Notebook on a minibinder for an SMI1/KNR4 family protein

The target is an SMI1/KNR4 family protein from Kribbella, and the sequence used may be one domain of it.

Target sequence: MNDSTMDKVFDRLLSRGVSKSEFRGCSPQEIGEIKARQGVSAIPGEYLCYLQHIGRGAGSFQKGTDAYYPNVLDLKEAAEELLEENGSKIVLGPKSLVFEMHQGYEFAWFPDVETNRPAVNWYSEVSGDEIKEWPSLPAYLMYRLRGG

Starting minibinder sequence: GEEEVIRAADARLDRHDKPLTIDEANDLQSKLIPAMFRLIAAGDPELSLLVLQALRRIASFRKHHPKRYGPDGNGPLAARLERVIGQAEAFLAQ

Every structure and every binding outcome below is computed rather than measured, so experiments could disagree.

A change is made to the binder: Pro66Arg. The predicted outcome for binding is an improvement. Position 66 lies in helix 3, and neither the old proline nor the new arginine has a steady contact with the target. What changes is nearby: the binder's Lys63 now forms a salt bridge with the target's Glu85, and the binder's Lys67 forms one with the target's Glu81. Proline fits poorly inside a helix, so its removal may let these neighbouring lysines settle against the acidic residues. Arg66 is carried forward, and this mutant becomes the incumbent.

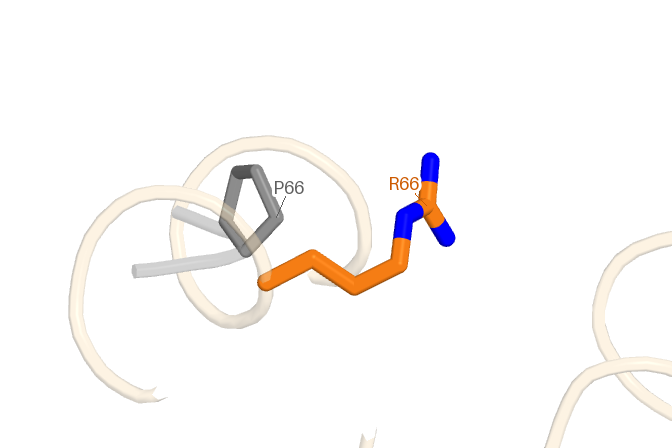
Close-up of Pro66Arg, with the old side chain in gray and the new one in orange; the target, blue where drawn, has no residue close enough to show. These views use one predicted model apiece and draw its polar contacts as dashes; a bond that most other predictions lack is treated as absent in the text.

Entry note: the His16Arg/Lys18Arg variant of this binder is predicted to bind the target more tightly than the incumbent. Both positions are in the loop after helix 1. His16 touches the target's Thr65, His102 and Arg144, while its backbone pairs with the backbone of the target's Lys63 and Gly64. Arg16 keeps that backbone pairing and the contacts with His102 and Arg144, and adds salt bridges to Glu100 and Glu106. Residue 18 only grazes the target's Gly64 before and after. The likeliest reason for the gain is the new positive charge facing two glutamates, which seems to outweigh having the target's Arg144 close by. The pair was not separated here, and both arginines are carried forward.

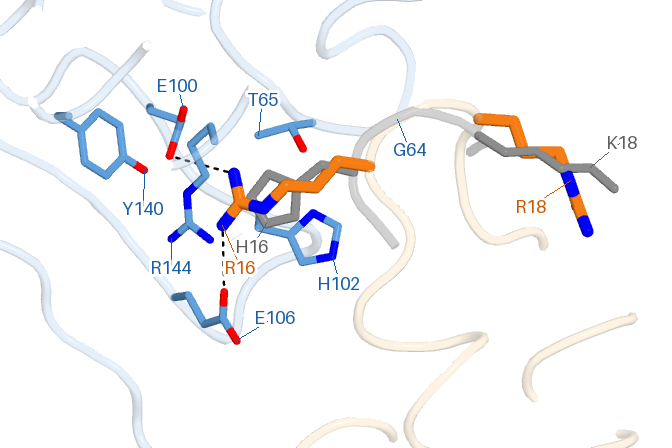
Close-up of His16Arg and Lys18Arg, with the target's Gly64, Thr65, Glu100, His102, Glu106, Tyr140 and Arg144.

Here's the takeaway for Asp17Glu/Phe61Tyr: predicted binding holds steady. Asp17, in the loop after helix 1, lies at the fringe of the target's Ser60, Lys63 and Gly64, and Glu17 occupies the same fringe. Phe61, in helix 3, rests against the target's Gln103 and Tyr105, and so does Tyr61. One substitution keeps the negative charge and the other keeps the aromatic ring, which probably explains why so little changes. Neither is carried forward.

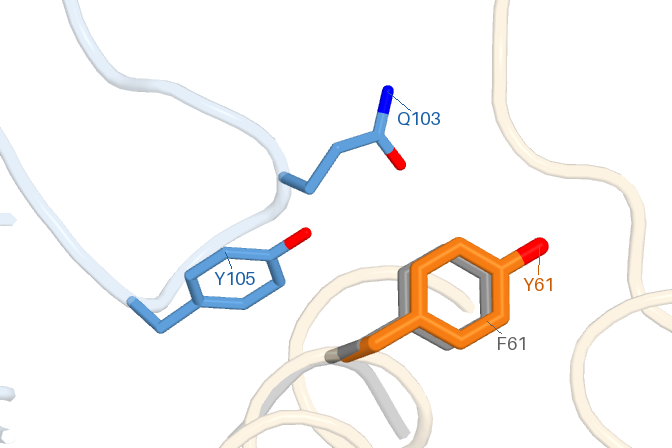
Close-up of Phe61Tyr, with the target's Gln103 and Tyr105.

When Arg15Ile/Arg57Phe is introduced into the incumbent, predicted binding to the target is weakened. Arg15, at the end of helix 1, has only a marginal contact with the target's His102, and Ile15 has the same. Arg57, in helix 3, lies against the target's Tyr105 and Val126; Phe57 covers both and also touches Glu125. The contact list therefore does not shrink at position 57, but the positive charge is gone from a patch that includes an acidic residue, and that may be the cost. Elsewhere, the binder's Leu20 loses its contact with the target's Gln103. The two substitutions arrive together, so the blame cannot be assigned to either, and the incumbent stays.

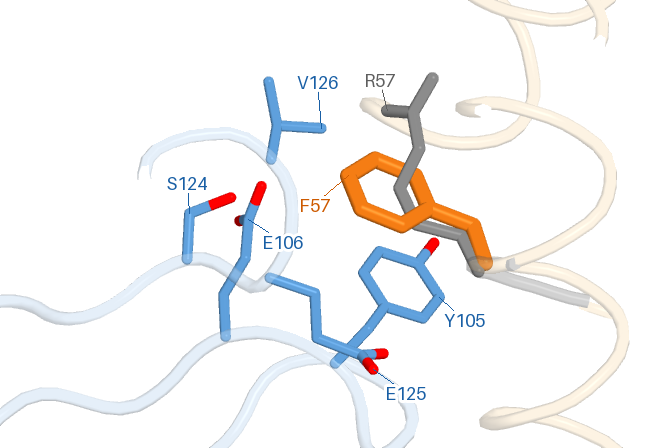
Close-up of Arg57Phe, with the target's Tyr105, Glu106, Ser124, Glu125 and Val126.

The Ser30Asp form of the binder is predicted to grip the target just as tightly. Position 30 is in helix 2, away from the interface, and neither the serine nor the aspartate has a steady contact with the target. A small polar side chain gives way to a charged one where the target is out of reach, so a flat result is what one would expect. The incumbent is kept with Ser30.

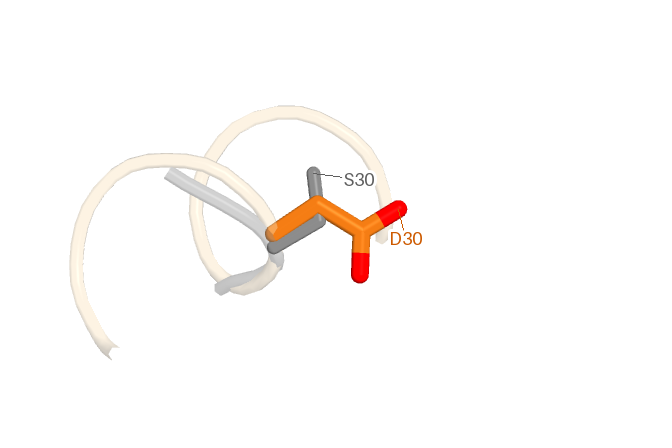
Close-up of Ser30Asp, where no target residue is close enough to be drawn.

For the Phe61Gln variant, predicted affinity for the target relative to the incumbent falls, and by a large margin. Phe61, in helix 3, sits against the target's Gln103 and Tyr105. Gln61 keeps only Tyr105. The damage extends to helix 1, where Leu13 loses its backbone hydrogen bonds to the target's His102 and Tyr105 along with its side-chain contact with Tyr105. Some contacts appear in exchange, including a salt bridge from the binder's Lys63 to the target's Glu125, but they do not compensate. This is a single substitution, so the loss belongs to it; a plausible reading is that a polar, non-aromatic side chain cannot anchor this spot. Phe61 is retained.

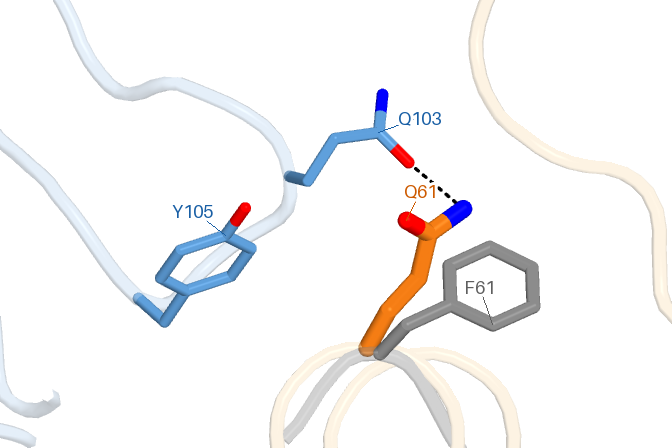
Close-up of Phe61Gln, with the old binder laid onto the new pose and the target's Gln103 and Tyr105 drawn.

A change is made to the binder: Asp17Thr. The predicted outcome for binding is no change. In the loop after helix 1, Asp17 skims the target's Ser60, Lys63 and Gly64. Thr17 skims the same three and adds a faint touch on Gly148, while the neighbouring Arg16 gains a hydrogen bond to the target's Gln62. Removing the negative charge costs nothing noticeable, which suggests that residue 17 is too peripheral for its charge to count. The mutant is not adopted.

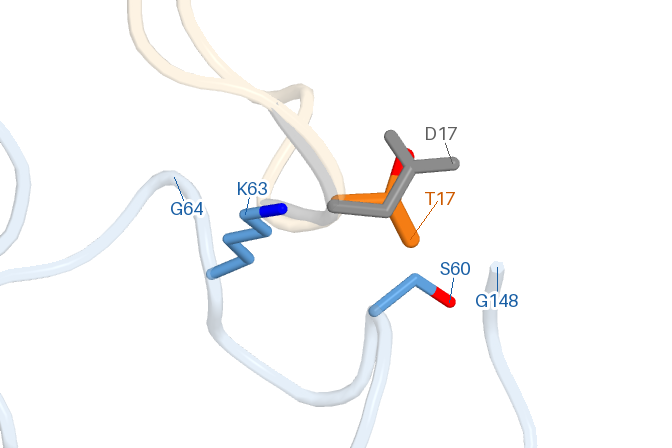
Close-up of Asp17Thr, with the target's Ser60, Lys63, Gly64 and Gly148.

Entry note: the His64Tyr/Tyr69Phe variant of this binder is predicted to bind the target more tightly than the incumbent. Both positions are in helix 3. His64 hydrogen-bonds to the target's Asp66 and touches Gln103 and Gly104. Tyr64 keeps all of that and extends to Ala78 and Met101. Residue 69 has no steady contact with the target in either form. The larger aromatic ring at 64, covering more nonpolar surface without giving up its polar partner, is the probable source of the gain, although the two substitutions are not tested apart. Both are carried forward.

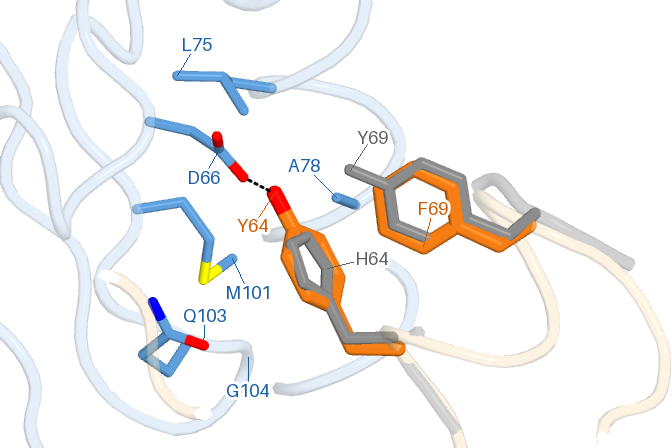
Close-up of His64Tyr and Tyr69Phe, with the target's Asp66, Leu75, Ala78, Met101, Gln103 and Gly104.

Here's the takeaway for Asp14Glu/Arg18Glu: predicted binding holds steady. Asp14, in helix 1, has its negative charge uncomfortably near the target's Glu106. Glu14 is no longer listed beside that residue and lightly touches His102 instead. In the following loop, Arg18 grazes the target's Lys63 and Gly64, while Glu18 grazes only Gly64. Even a reversal of charge at 18 leaves the total unchanged, perhaps because the contact there is so slight. The incumbent stands.

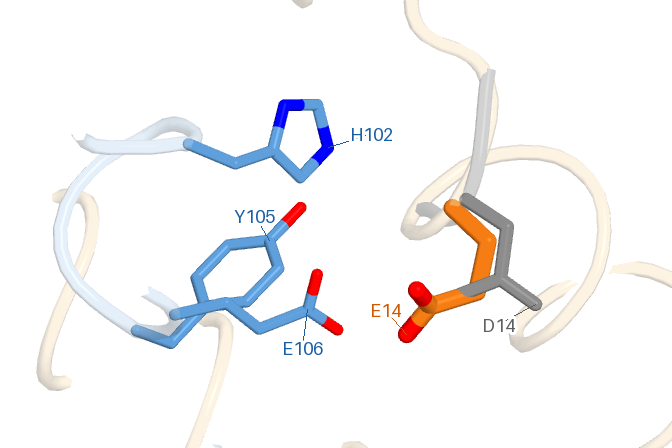
Close-up of Asp14Glu, with the target's His102, Tyr105 and Glu106.

When Arg16His/Lys67Glu is introduced into the incumbent, predicted binding to the target is weakened. In the loop, His16 keeps the backbone pairing with the target's Lys63 and Gly64 and gains a hydrogen bond to Glu100, but the salt bridges to Glu100 and Glu106 are gone. In helix 3, Lys67 forms a salt bridge with the target's Glu81; Glu67 has no steady contact at all. Both substitutions remove a positive charge that faces acidic residues, which is the likely reason for the decline, though their shares cannot be told apart. Arg16 and Lys67 remain.

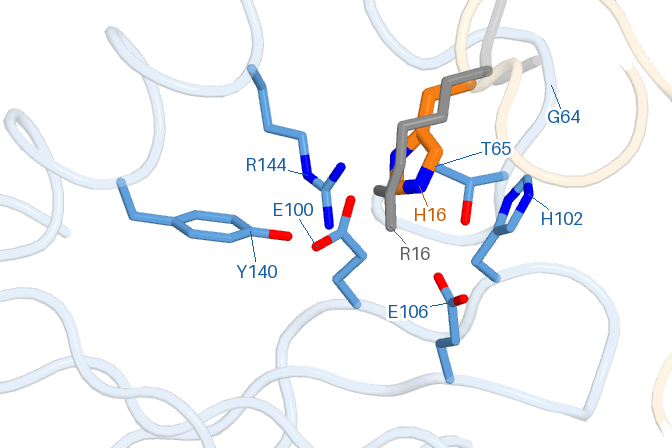
Close-up of Arg16His, with the target's Gly64, Thr65, Glu100, His102, Glu106, Tyr140 and Arg144.

The Asp14Tyr/Arg56Phe form of the binder is predicted to grip the target far less tightly. In the incumbent, Asp14 in helix 1 sits near the like-charged Glu106 of the target, and Arg56 in helix 3 makes only slight contact with Glu125. For the mutant, the modelling does not settle on a reliable placement against the target, so there are no new contacts to compare. Two bulky aromatic side chains replacing charged ones may disturb the fit, but nothing here shows which matters, or how. The incumbent is unchanged.

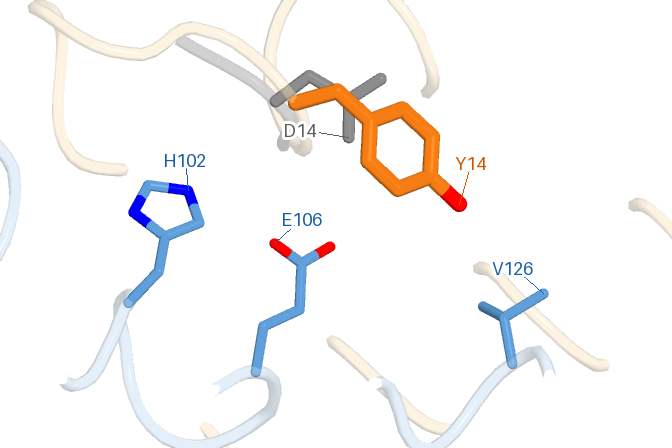
Close-up of Asp14Tyr, with the variant laid onto the earlier design's pose and the target's His102, Glu106 and Val126 drawn.

For the Arg15Thr variant, predicted affinity for the target relative to the incumbent stays level. Residue 15, at the end of helix 1, has a marginal contact with the target's His102 as arginine and the same as threonine. The binder's Pro19 picks up a contact with the target's Lys63, with no visible benefit. A long charged side chain can evidently be shortened here without penalty, presumably because it does little at the interface. Arg15 stays.

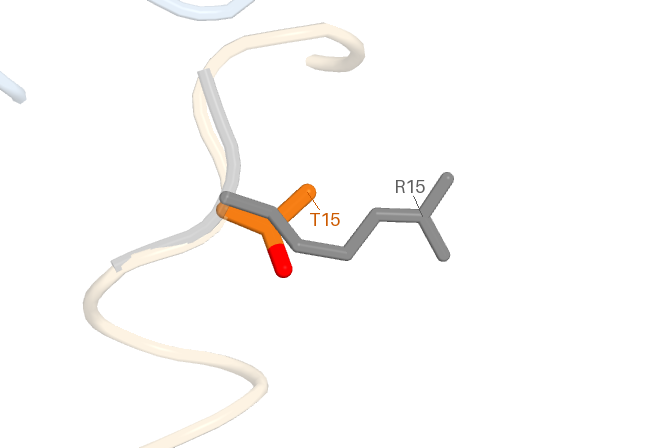
Close-up of Arg15Thr, where no target residue is close enough to be drawn.

A change is made to the binder: Arg16His/Tyr64His. The predicted outcome for binding is a steep decline. His16 retains the loop's backbone pairing with the target's Lys63 and Gly64 but has no salt bridge to Glu100 or Glu106. His64, in helix 3, still hydrogen-bonds to the target's Asp66 and touches Gln103 and Gly104, yet no longer reaches Ala78 or Met101. Lost charge pairing at one site and lost nonpolar coverage at the other together offer a reasonable explanation. The mutant does not divide the loss between them, and it is set aside.

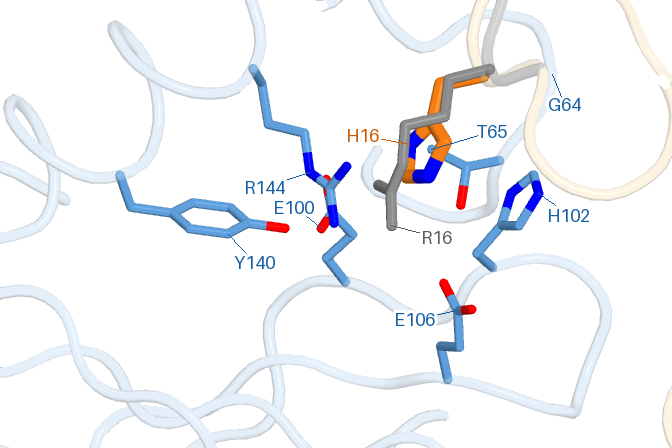
Close-up of Arg16His, with the target's Gly64, Thr65, Glu100, His102, Glu106, Tyr140 and Arg144.

Entry note: the Arg18Gln variant of this binder is predicted to bind the target about as tightly as the incumbent. In the loop after helix 1, Arg18 brushes the target's Lys63 and Gly64, and Gln18 brushes only Gly64. The neighbouring Arg16 gains a hydrogen bond to the target's Gln62. Losing the charge at 18 makes no real difference, in keeping with a side chain at the margin of the interface. Arg18 is kept.

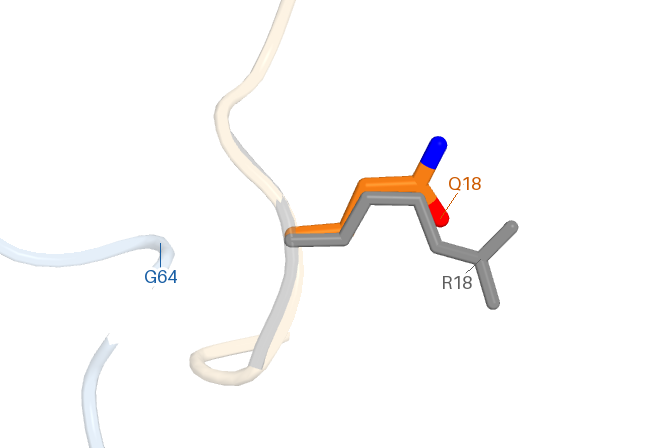
Close-up of Arg18Gln, with the target's Gly64.

Here's the takeaway for Tyr64Asn: predicted binding deteriorates. Tyr64, in helix 3, hydrogen-bonds to the target's Asp66 and lies against Ala78, Met101, Gln103 and Gly104. Asn64 touches only Gln103 and Gly104, without the hydrogen bond. The binder's Leu20 also loses its contact with Gln103, while Arg16 gains a hydrogen bond to the target's Gln62. This substitution stands alone, so the decline can be assigned to it: a small polar side chain probably cannot replace the ring's nonpolar coverage. Tyr64 stays.

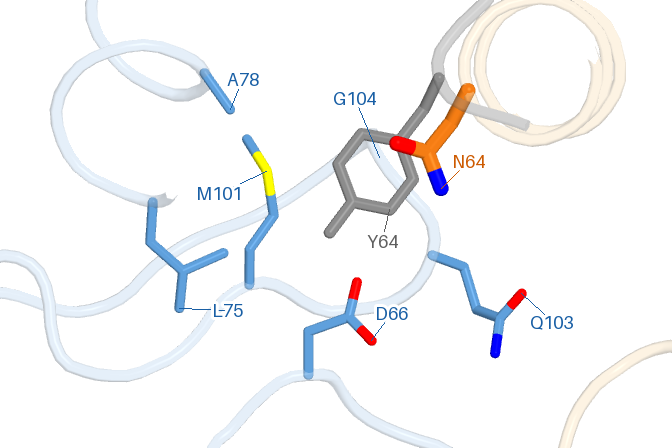
Close-up of Tyr64Asn, with the target's Asp66, Leu75, Ala78, Met101, Gln103 and Gly104.

When Arg16Tyr/Arg56Gly is introduced into the incumbent, predicted binding to the target is left essentially unchanged. Tyr16 gives up the salt bridges to Glu100 and Glu106, but it hydrogen-bonds to Glu106 and Arg144 and lies against Thr65, His102, Glu106 and Arg144. The loop's backbone pairing shifts to the target's Gly64 and Thr65. In helix 3, residue 56 has only a slight contact with Glu125 in either form. An aromatic side chain with a polar group may thus make up for the missing charge at 16. Neither substitution is carried forward.

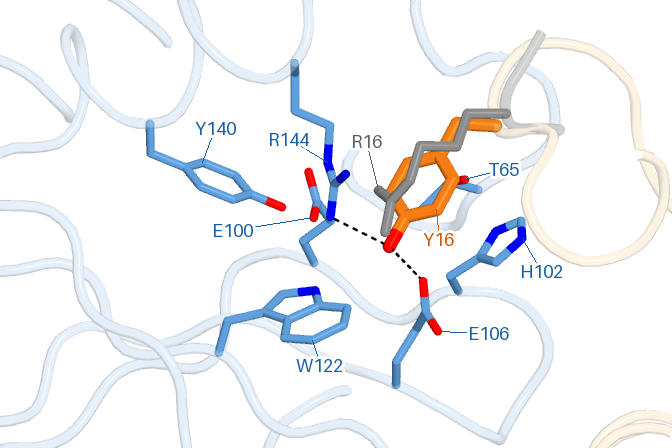
Close-up of Arg16Tyr, with the target's Thr65, Glu100, His102, Glu106, Trp122, Tyr140 and Arg144.

The Pro19Tyr/Leu20Ile form of the binder is predicted to grip the target just as tightly. Both residues are in the loop after helix 1. Pro19 touches the target's Gly64; Tyr19 touches Gly64, Thr65 and Asp66 and hydrogen-bonds to Asp66. Leu20 and Ile20 both rest on Gln103, and Ile20 adds a backbone hydrogen bond to it. The contacts grow but the prediction does not follow, and the contacts alone do not explain why. The incumbent remains as it was.

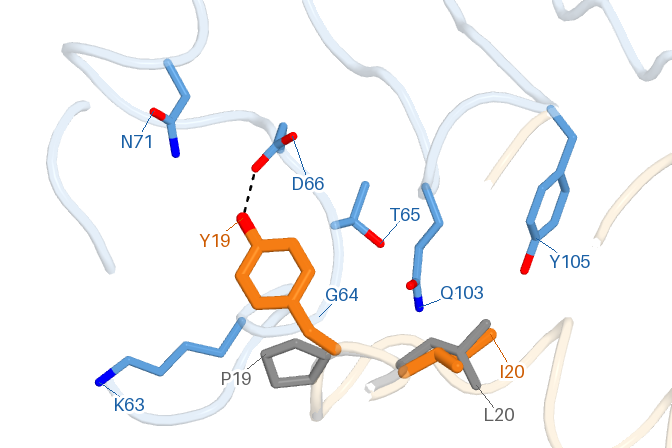
Close-up of Pro19Tyr and Leu20Ile, with the target's Lys63, Gly64, Thr65, Asp66, Asn71, Gln103 and Tyr105.

The best design overall is therefore the incumbent carrying Pro66Arg, His16Arg, Lys18Arg, His64Tyr and Tyr69Phe, and it is predicted to bind far more tightly than the starting minibinder.

Final minibinder sequence: GEEEVIRAADARLDRRDRPLTIDEANDLQSKLIPAMFRLIAAGDPELSLLVLQALRRIASFRKYHRKRFGPDGNGPLAARLERVIGQAEAFLAQ

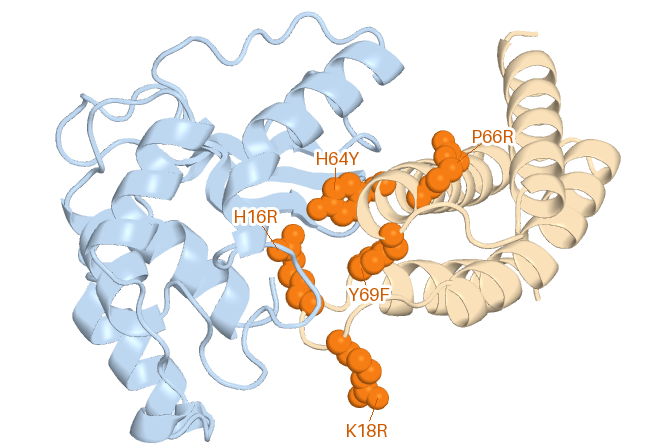
The whole final complex, with the target in pale blue, the binder in pale orange and the side chains that differ from the start as orange spheres.

Taken together, the predictions favor a binder that sets aromatic side chains against the target's strand surface and positive charges against its acidic residues. Position 61 wants an aromatic ring beside the target's Gln103 and Tyr105: phenylalanine and tyrosine look interchangeable, while glutamine is very costly. Position 64 favors tyrosine, which reaches Ala78 and Met101 while holding Asp66; asparagine is worse, and histidine looks weaker, though it was only compared alongside other changes. Position 16 favors a side chain that can engage Glu106. Arginine does so by charge, and tyrosine, tested with a change at 56, seems able to do so by hydrogen bonding and contact. Histidine there accompanies losses each time it replaces arginine, but never alone.

In helix 3, a lysine at 67 suits the target's Glu81, and a glutamate there is best avoided, with the caution that it was tried only in a pair. Arg57 also seems worth keeping near Glu125, since its replacement by phenylalanine came with a decline; Arg15 changed in the same mutant, but its later replacement by threonine was harmless. Proline at 66 is better avoided within the helix. Asp14Tyr with Arg56Phe is a combination to avoid, although its cause is unresolved. Positions 15, 17, 18, 19, 20 and 30 tolerate at least some substitutions, so they offer room for other design needs more than a route to tighter predicted binding.